Student: How can an antibody grip a surface that mixes greasy side chains with charged and polar ones, each needing a different partner? The target is a bacterial DUF4258 domain-containing protein.

Target sequence: MGEIKAFKMTRERFEKLVNRLAADSSNITFINNCTHGDWERAVNYRQMLVCLQKGSVLSDPRWDEESQTHIGNMGRFHAGQDIVLEIALEKKQHLYVINVCQ

Starting antibody Fv: VH: QVQLVQSGAEVKKPGASVKVSCKASGYTPRMEFLHWVRQAPGQGLEWMGYILPKLGIGKYAQNFQDRVTMTRDTSISTAYMELSRLRSDDTAVYYCARSLLRQDPGILDYWGQGTTVTVSS VL: DIVMSQSPSSLSASVGDRVTITCKSSQSLYNEMKGKNDLAWYQQKPGKSPKLLIYWASSLQSGVPDRFSGSGSGTDFTLTISSLQPEDFATYYCQQSLFGVTFGQGTKLEIK

In silico complex, binder last:
């Protein structure tokens, strides 16, 4: 049974939490930037921040027991600039950006 | 105080693999980044990659992408770096290093003592 | 690839001297998300592991003497030792962490 609350974390709730947390950049850790050189040519930090702030959740978030986070995808499709982020939400307090796609 | 203790020196032949361990003592935060950095004799520091075991993510420097594997056994607070298809220019001291700053995964505050790997032809 | 260049490659100085070491990156290290420059300085003594001195270009790590200071922004950074001590004989490395991790080639400081 574990301590998972998966049935309470809807797309809508996940999206609102991510949008709220992303209003303050101290709530965000961009893990992929340390090792993903191609990011600086395709997607910059501002695009990722706007995606977190104004984007939409694309699929049902899932609970990951090992990390104790909800993992989901956030997408923003605007003016030919399509971006999808994979993110981990820790205890409604912190966001980790795990991956970025175009 | 947190300490990182690495496995002992290794001597290998070209073509072999080496697996270096790095064990944390003391309390370890759940969201830690664990990096590997090497230093050839008389040379500077060369970053090899990191792992974030809690999320199952690892990222490797391009030069090592096809030869390195970084793993962790969280039950014993130990991380591993395995480098395959060794060649003589892989002779170096290999360091593990951690970041305790959640917002700054590249700041390497704690370093292991280093593990000397010698690849002799 | 981002290039980190240190200057000088080596220098000799006397106890009490003010020493400066520079580090230049091929790209700006300013992280707009944090409002900080993702640059750190490390000290390495012979046979020892590196030790963190400065992070975010100018923040002094706990336990590091205040004769060490860092400055700079964007692409140009400086490590300063205001009054050189005998224990400061070491090699110094700058390191960026905005675009992966890259170390400068090192600056060897010898005490006369």
């Amino acid at each position: 049974m574990g301590e998972i609350k998966a049935f309470k974390m809807t797309r809508e709730r996940f999206e609102k939490l991510v949008n709220r947390l992303a209003a303050d950049s101290s709530n965000i850790t961009f893990i992929n930037n340390c090792t993903h050189g191609d990011w600086e040519r395709a997607v910059n930090y501002r695009q990722m921040l706007v995606c977190l702030q104004k984007g939409s959740v694309l699929s049902d978030p899932r609970w990951d027991e090992e990390s104790q986070t909800h993992i989901g995808n956030m997408g923003r499709f605007h003016a030919g600039q399509d971006i999808v982020l994979e993110i981990a939400l820790e205890k409604k307090q912190h966001l980790y950006v795990i991956n970025v796609c175009q | 105080q947190v300490q990182l203790v690495q496995s002992g020196a290794e001597v290998k032949k070209p073509g072999a693999s080496v697996k270096v361990s790095c064990k944390a003592s003391g309390y370890t935060p759940r969201m830690e980044f664990l990096h590997w950095v090497r230093q050839a004799p008389g040379q500077g520091l060369e970053w090899m990659g990191y792992i974030l075991p809690k999320l199952g993510i690892g990222k490797y420097a391009q030069n090592f992408q096809d030869r390195v594997t970084m793993t962790r056994d969280t039950s014993i607070s130990t991380a591993y770096m395995e480098l395959s298809r060794l060649r003589s220019d892989d002779t170096a001291v290999y360091y593990c290093a951690r970041s305790l700053l959640r917002q700054d995964p590249g700041i390497l505050d704690y370093w292991g003592q280093g593990t000397t790997v010698t690849v002799s032809s | 690839d981002i290039v980190m260049s240190q200057s000088p490659s080596s220098l000799s100085a006397s106890v009490g001297d003010r020493v400066t070491i520079t580090c230049k990156s091929s790209q700006s290290l300013y992280n707009e998300m944090k409002g900080k420059n993702d640059l750190a300085w490390y000290q390495q003594k012979p046979g020892k592991s590196p030790k963190l001195l400065i992070y975010w270009a100018s923040s002094l790590q706990s336990g590091v003497p205040d004769r060490f200071s860092g400055s700079g922004s964007g692409t140009d950074f400086t490590l300063t030792i205001s009054s050189l001590q005998p224990e400061d004989f070491a090699t110094y490395y700058c390191q960026q962490s905005l675009f992966g991790v890259t170390f400068g080639q090192g600056t060897k400081l010898e005490i006369k």

Tutor: Structures and binding effects here are all computed, and none is measured. Antibody residues are marked HC or LC for heavy or light chain, numbered sequentially along each; unmarked residues are the target's.

Student: HC Lys59 in CDR-H2 grazes Asn32. What's the binding verdict on HC Lys59→Gln?

Tutor: Indifferent: no real change is predicted. Glutamine also only grazes Asn32, so the charge probably matters little here.

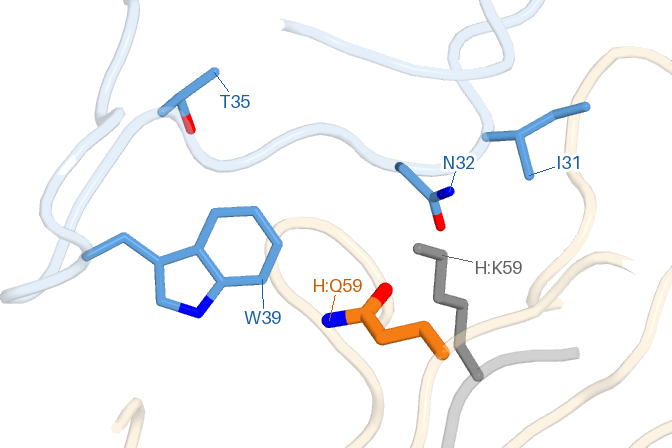
HC Lys59→Gln near target Asn32 and Thr35, with the old side chain gray, the new one orange and target residues blue. Each close-up shows one of several predicted models, with close polar atoms joined by dashes; the text goes by what most predictions agree on, which may be fewer bonds.

Student: HC Phe33 in CDR-H1 rests on Thr29 and Ile31. HC Lys54 in CDR-H2 pairs with Glu90 and hydrogen-bonds to Ser67's backbone. Does binding survive HC Phe33→Arg + HC Lys54→His intact?

Tutor: No, it is predicted to weaken, and the complex cannot be modelled reliably. Placing charge against Ile31 or losing the salt bridge could be responsible.

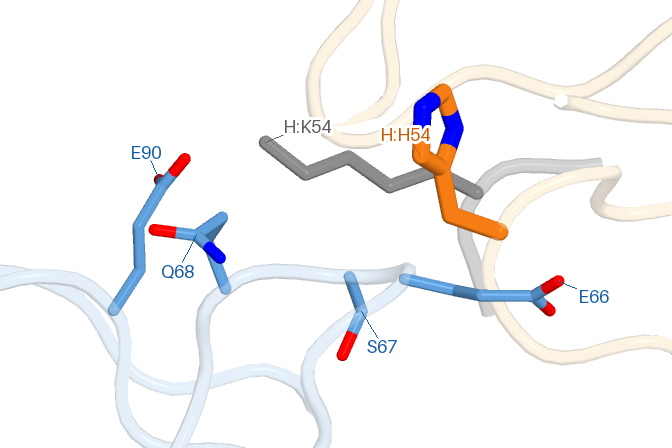
HC Lys54→His near target Ser67 and Glu90.

Student: HC Tyr50 in CDR-H2 touches Ile31 and hydrogen-bonds to its backbone. Does HC Tyr50→Gln render the binder less effective?

Tutor: No; about equally effective, as modelled. Glutamine merely brushes Ile31 and Asn32, suggesting that the ring and its hydrogen bond are dispensable.

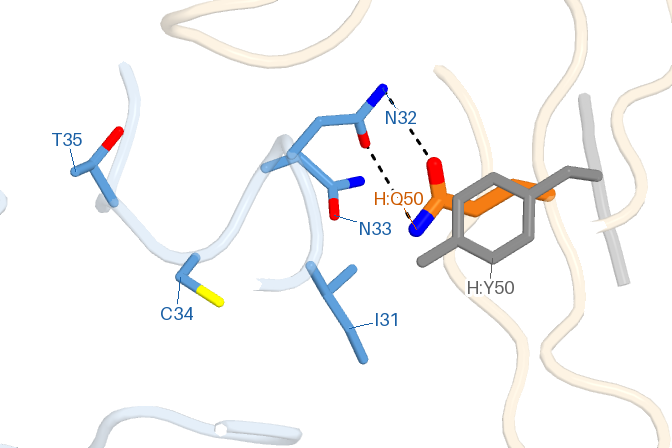
HC Tyr50→Gln near target Ile31 and Asn32.

Student: LC Met33 in CDR-L1 lies against Phe30, Tyr45 and Leu49, and LC Leu98 in CDR-L3 against Tyr45. Would the LC Met33→Ile + LC Leu98→Phe mutant bind less well than the parent sequence?

Tutor: No, it is predicted to bind better, and becomes the parent sequence. Isoleucine keeps Tyr45, Leu49 and a backbone hydrogen bond to Ser25, while phenylalanine adds a backbone hydrogen bond to Tyr45. The fit around that helix may improve, but neither edit can be credited alone.

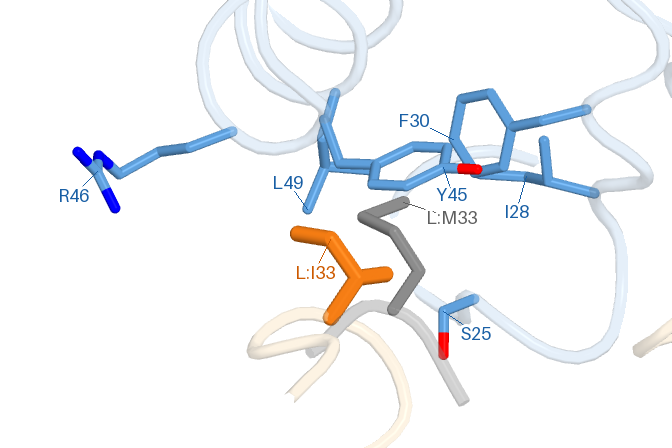
LC Met33→Ile near target Ser25, Phe30, Tyr45 and Leu49.

Student: HC Lys59 now leans on Asn33. What's the verdict on HC Lys59→Ala?

Tutor: Indifferent: computed binding hardly changes, so lysine stays. Alanine just reaches Cys34, and the lost contact seems to be worth little.

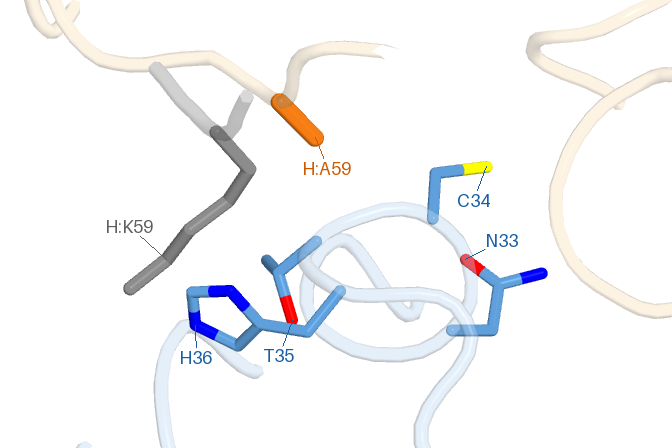
HC Lys59→Ala near target Asn33 and Cys34.

Student: LC Glu32 in CDR-L1 forms a salt bridge with Arg46. Does binding survive LC Glu32→Asp?

Tutor: Yes, and the prediction improves, so aspartate is kept. The bridge persists, and LC Ile33 gains contact with Arg46. The shorter acid may draw the loop closer to the helix.

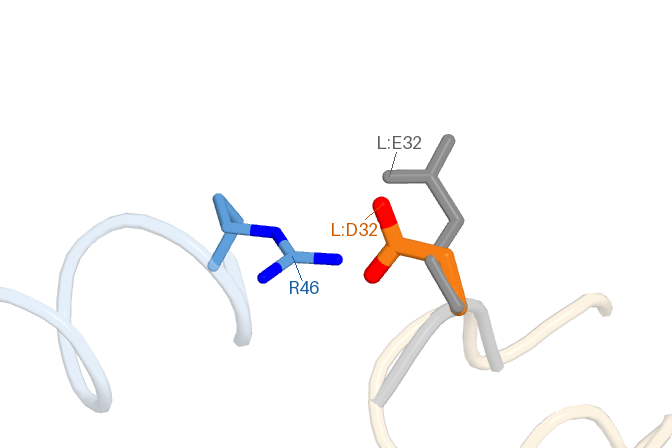
LC Glu32→Asp near target Arg46.

Student: HC Phe33 still sits on the strand residues Thr29 and Ile31. Does HC Phe33→Leu make the binder less effective?

Tutor: No, far more effective by prediction, and leucine is carried forward. It touches Ile31 only lightly, but HC Leu55 gains Asp64 and Ile71, and framework HC Thr74 meets Glu66. Although HC Arg102 loses a backbone hydrogen bond to Thr29, removing the bulky ring may let the heavy chain settle better.

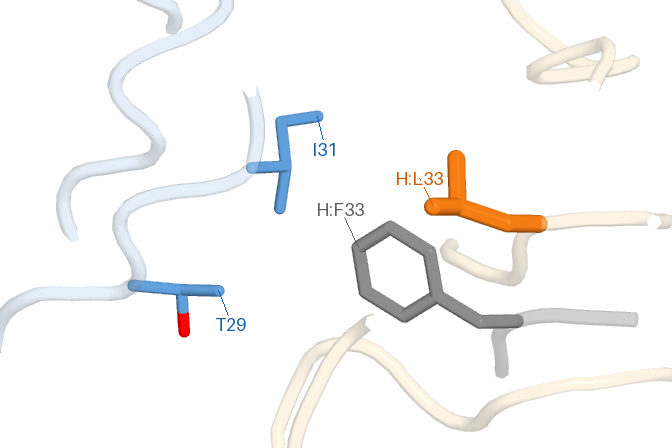
HC Phe33→Leu near target Thr29 and Ile31.

Student: HC Arg30 in CDR-H1 contacts Gln68. Would the HC Arg30→Lys mutant bind less well than the parent sequence?

Tutor: No, about as well in the model, and arginine stays. Lysine finds no lasting partner, so the Gln68 contact appears peripheral.

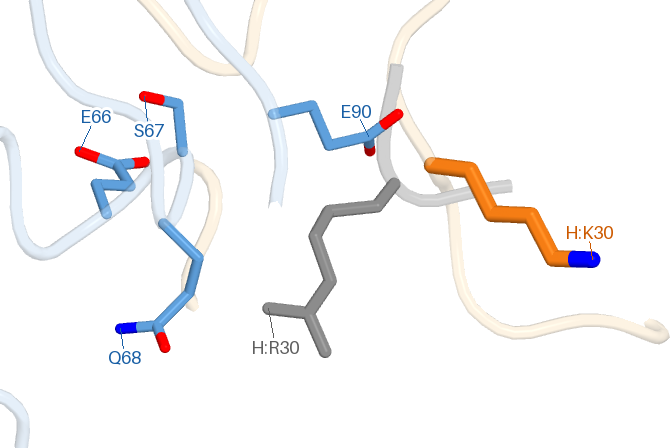
HC Arg30→Lys near target Ser67 and Gln68.

Student: HC Leu52 in CDR-H2 just brushes Ile31 and Ile98. What's the verdict on HC Leu52→Asn?

Tutor: Unfavorable: much weaker predicted binding. Asparagine makes no stable contact, and HC Leu55 loses Asp64. Leucine's light contacts hardly explain so large a drop; perhaps it supports the loop, or an amide is costly to shield from water beside two isoleucines.

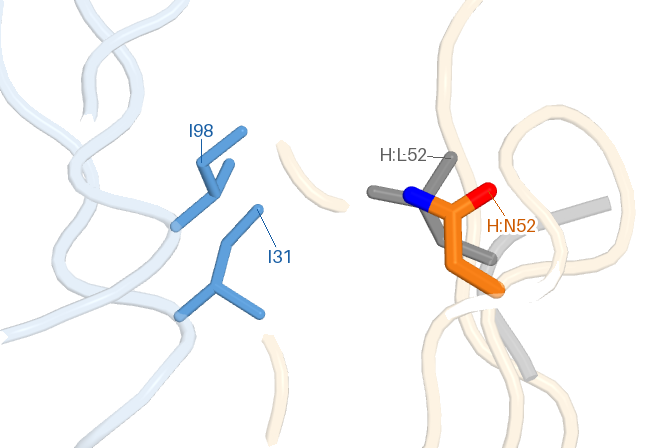
HC Leu52→Asn near target Ile31 and Ile98.

Student: HC Pro105 in CDR-H3 lies across Thr29 and Ile31. Does binding survive HC Pro105→Val intact?

Tutor: No, it is expected to weaken. Valine keeps Ile31 but loses Thr29. Proline's ring probably holds the loop in a shape that covers both.

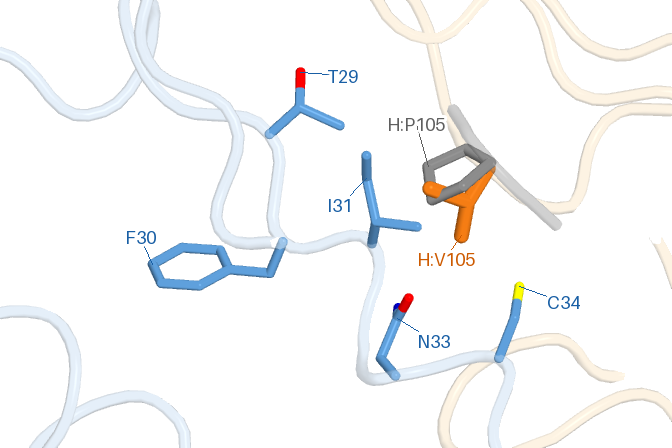
HC Pro105→Val near target Thr29 and Ile31.

Student: HC Leu55 in CDR-H2 touches Asp64, Ser67 and Ile71. Does HC Leu55→Val render the binder less effective?

Tutor: No; similarly effective, as computed, and leucine stays. Valine retains only Ile71, while HC Leu52 closes on Ile98, which may compensate.

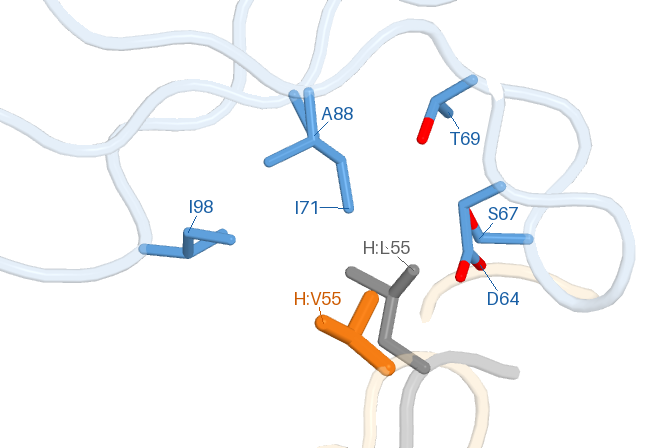
HC Leu55→Val near target Asp64, Ser67, Ile71 and Ile98.

Student: LC Phe98 rests on Tyr45 and makes a backbone hydrogen bond to it. Would the LC Phe98→Pro mutant bind less well?

Tutor: No, about as well by prediction, and phenylalanine stays. Proline loses the bond and only skims Asn32, Asn33 and Tyr45. The contacts don't explain this tolerance.

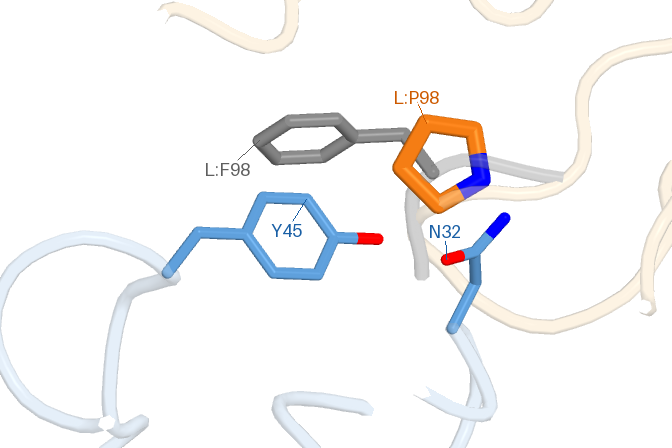
LC Phe98→Pro near target Asn32 and Tyr45.

Student: HC Met31 in CDR-H1 lies against Tyr96, and LC Phe98 against Tyr45. What's the verdict on HC Met31→Lys + LC Phe98→Leu?

Tutor: Unfavorable: predicted binding is far weaker, with no trustworthy arrangement of the complex. Since LC position 98 accepts proline and holds leucine in the starting design, suspicion falls on the charge near Tyr96, though that edit isn't isolated.

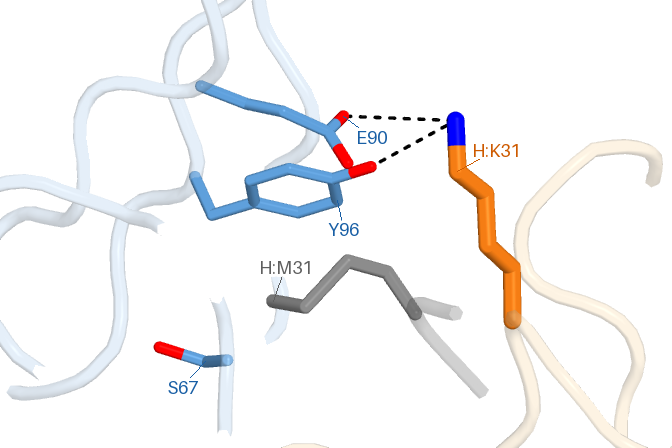
HC Met31→Lys near target Glu90 and Tyr96.

Student: In the current parent sequence, HC Lys59 touches Thr35. Does binding survive HC Lys59→Ala here?

Tutor: Yes, and it is predicted to improve, so alanine is kept. It nestles against Asn33 and Thr35, while LC Phe99 trades Asn33 for Asn32 and Arg41. The same edit is neutral in the earlier setting, so the intervening edits may position this loop where a small side chain helps.

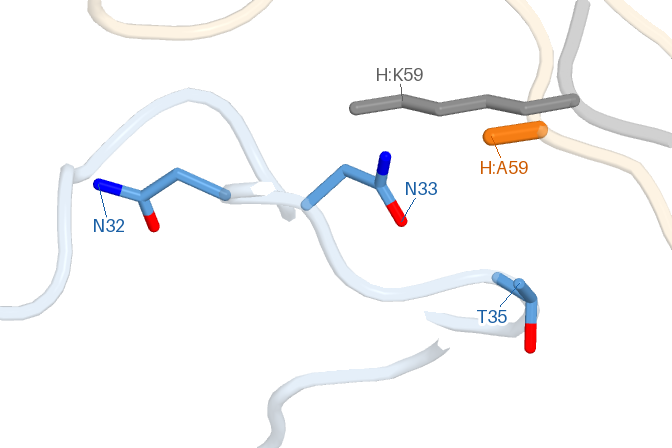
HC Lys59→Ala near target Asn32, Asn33 and Thr35.

Student: HC Arg102 in CDR-H3 pairs with Glu90 and leans on His94 and Tyr96, while LC Asp32 pairs with Arg46. Does HC Arg102→Trp + LC Asp32→Ile make the binder less effective?

Tutor: Yes, far less effective in the model, and the antibody shifts. Tryptophan only grazes Thr29, His94 and Tyr96, and isoleucine has no steady partner. Losing both salt bridges is the likely cause, but their shares can't be separated.

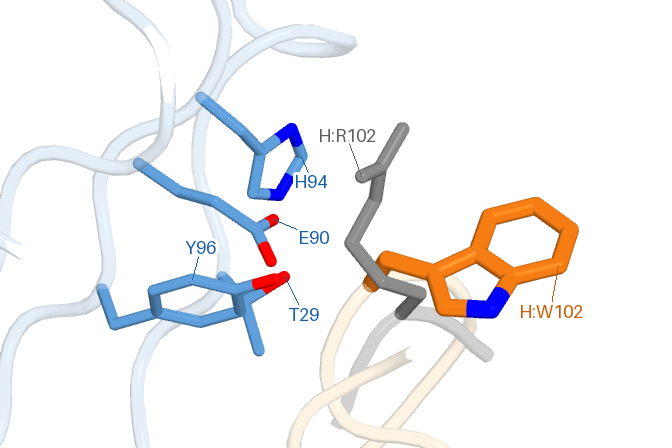
HC Arg102→Trp near target Glu90, His94 and Tyr96.

Student: HC Leu101 in CDR-H3 covers Thr29, Ile31 and Tyr96, with a backbone hydrogen bond to Thr29. Would the HC Leu101→Thr mutant bind less well than the parent sequence?

Tutor: Yes, less well, as predicted. Threonine keeps the bond, Ile31 and Tyr96 but stops packing against Thr29, and the antibody moves. A shorter, more polar side chain probably fills this space poorly.

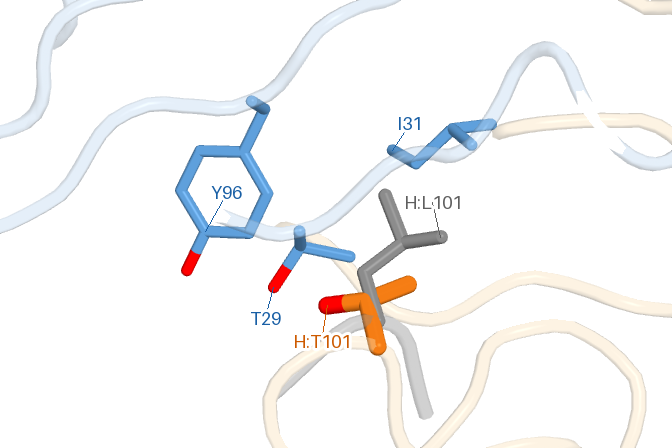
HC Leu101→Thr near target Thr29, Ile31 and Tyr96.

Student: Which design is best overall?

Tutor: The one carrying HC Phe33→Leu + HC Lys59→Ala + LC Glu32→Asp + LC Met33→Ile + LC Leu98→Phe. It is predicted to bind far better than the start, with a confidently modelled interface.

Final sequence: VH: QVQLVQSGAEVKKPGASVKVSCKASGYTPRMELLHWVRQAPGQGLEWMGYILPKLGIGAYAQNFQDRVTMTRDTSISTAYMELSRLRSDDTAVYYCARSLLRQDPGILDYWGQGTTVTVSS VL: DIVMSQSPSSLSASVGDRVTITCKSSQSLYNDIKGKNDLAWYQQKPGKSPKLLIYWASSLQSGVPDRFSGSGSGTDFTLTISSLQPEDFATYYCQQSFFGVTFGQGTKLEIK

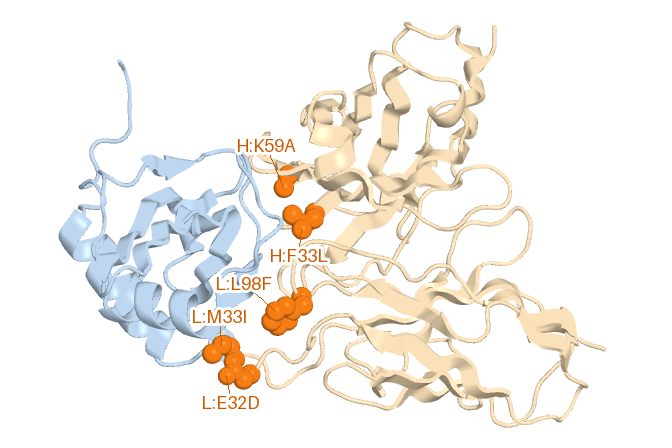
The final complex, with the target pale blue, the binder pale orange and side chains that differ from the start as orange spheres.

Student: So what does this target want from a binder?

Tutor: The predictions favor moderately sized nonpolar side chains over the strands bearing Thr29, Ile31, Tyr96 and Ile98: HC Leu33, HC Leu52, HC Leu101, HC Pro105 and probably HC Met31. They favor keeping the charge pairs, HC Arg102 with Glu90 and LC Asp32 with Arg46, where the shorter acid does better. LC Ile33 and LC Phe98 together suit the helix around Tyr45, and a small HC Ala59 helps once the other edits are present.

HC positions 30, 50 and 55 and LC position 98 tolerate some change. The predictions argue against a bulky ring at HC position 33, polar replacements for HC Leu52 or HC Leu101, and valine in place of HC Pro105. Less certainly, because the edits come in pairs, they also disfavor positive charge at HC positions 31 and 33, and trading the salt bridges for hydrophobic side chains.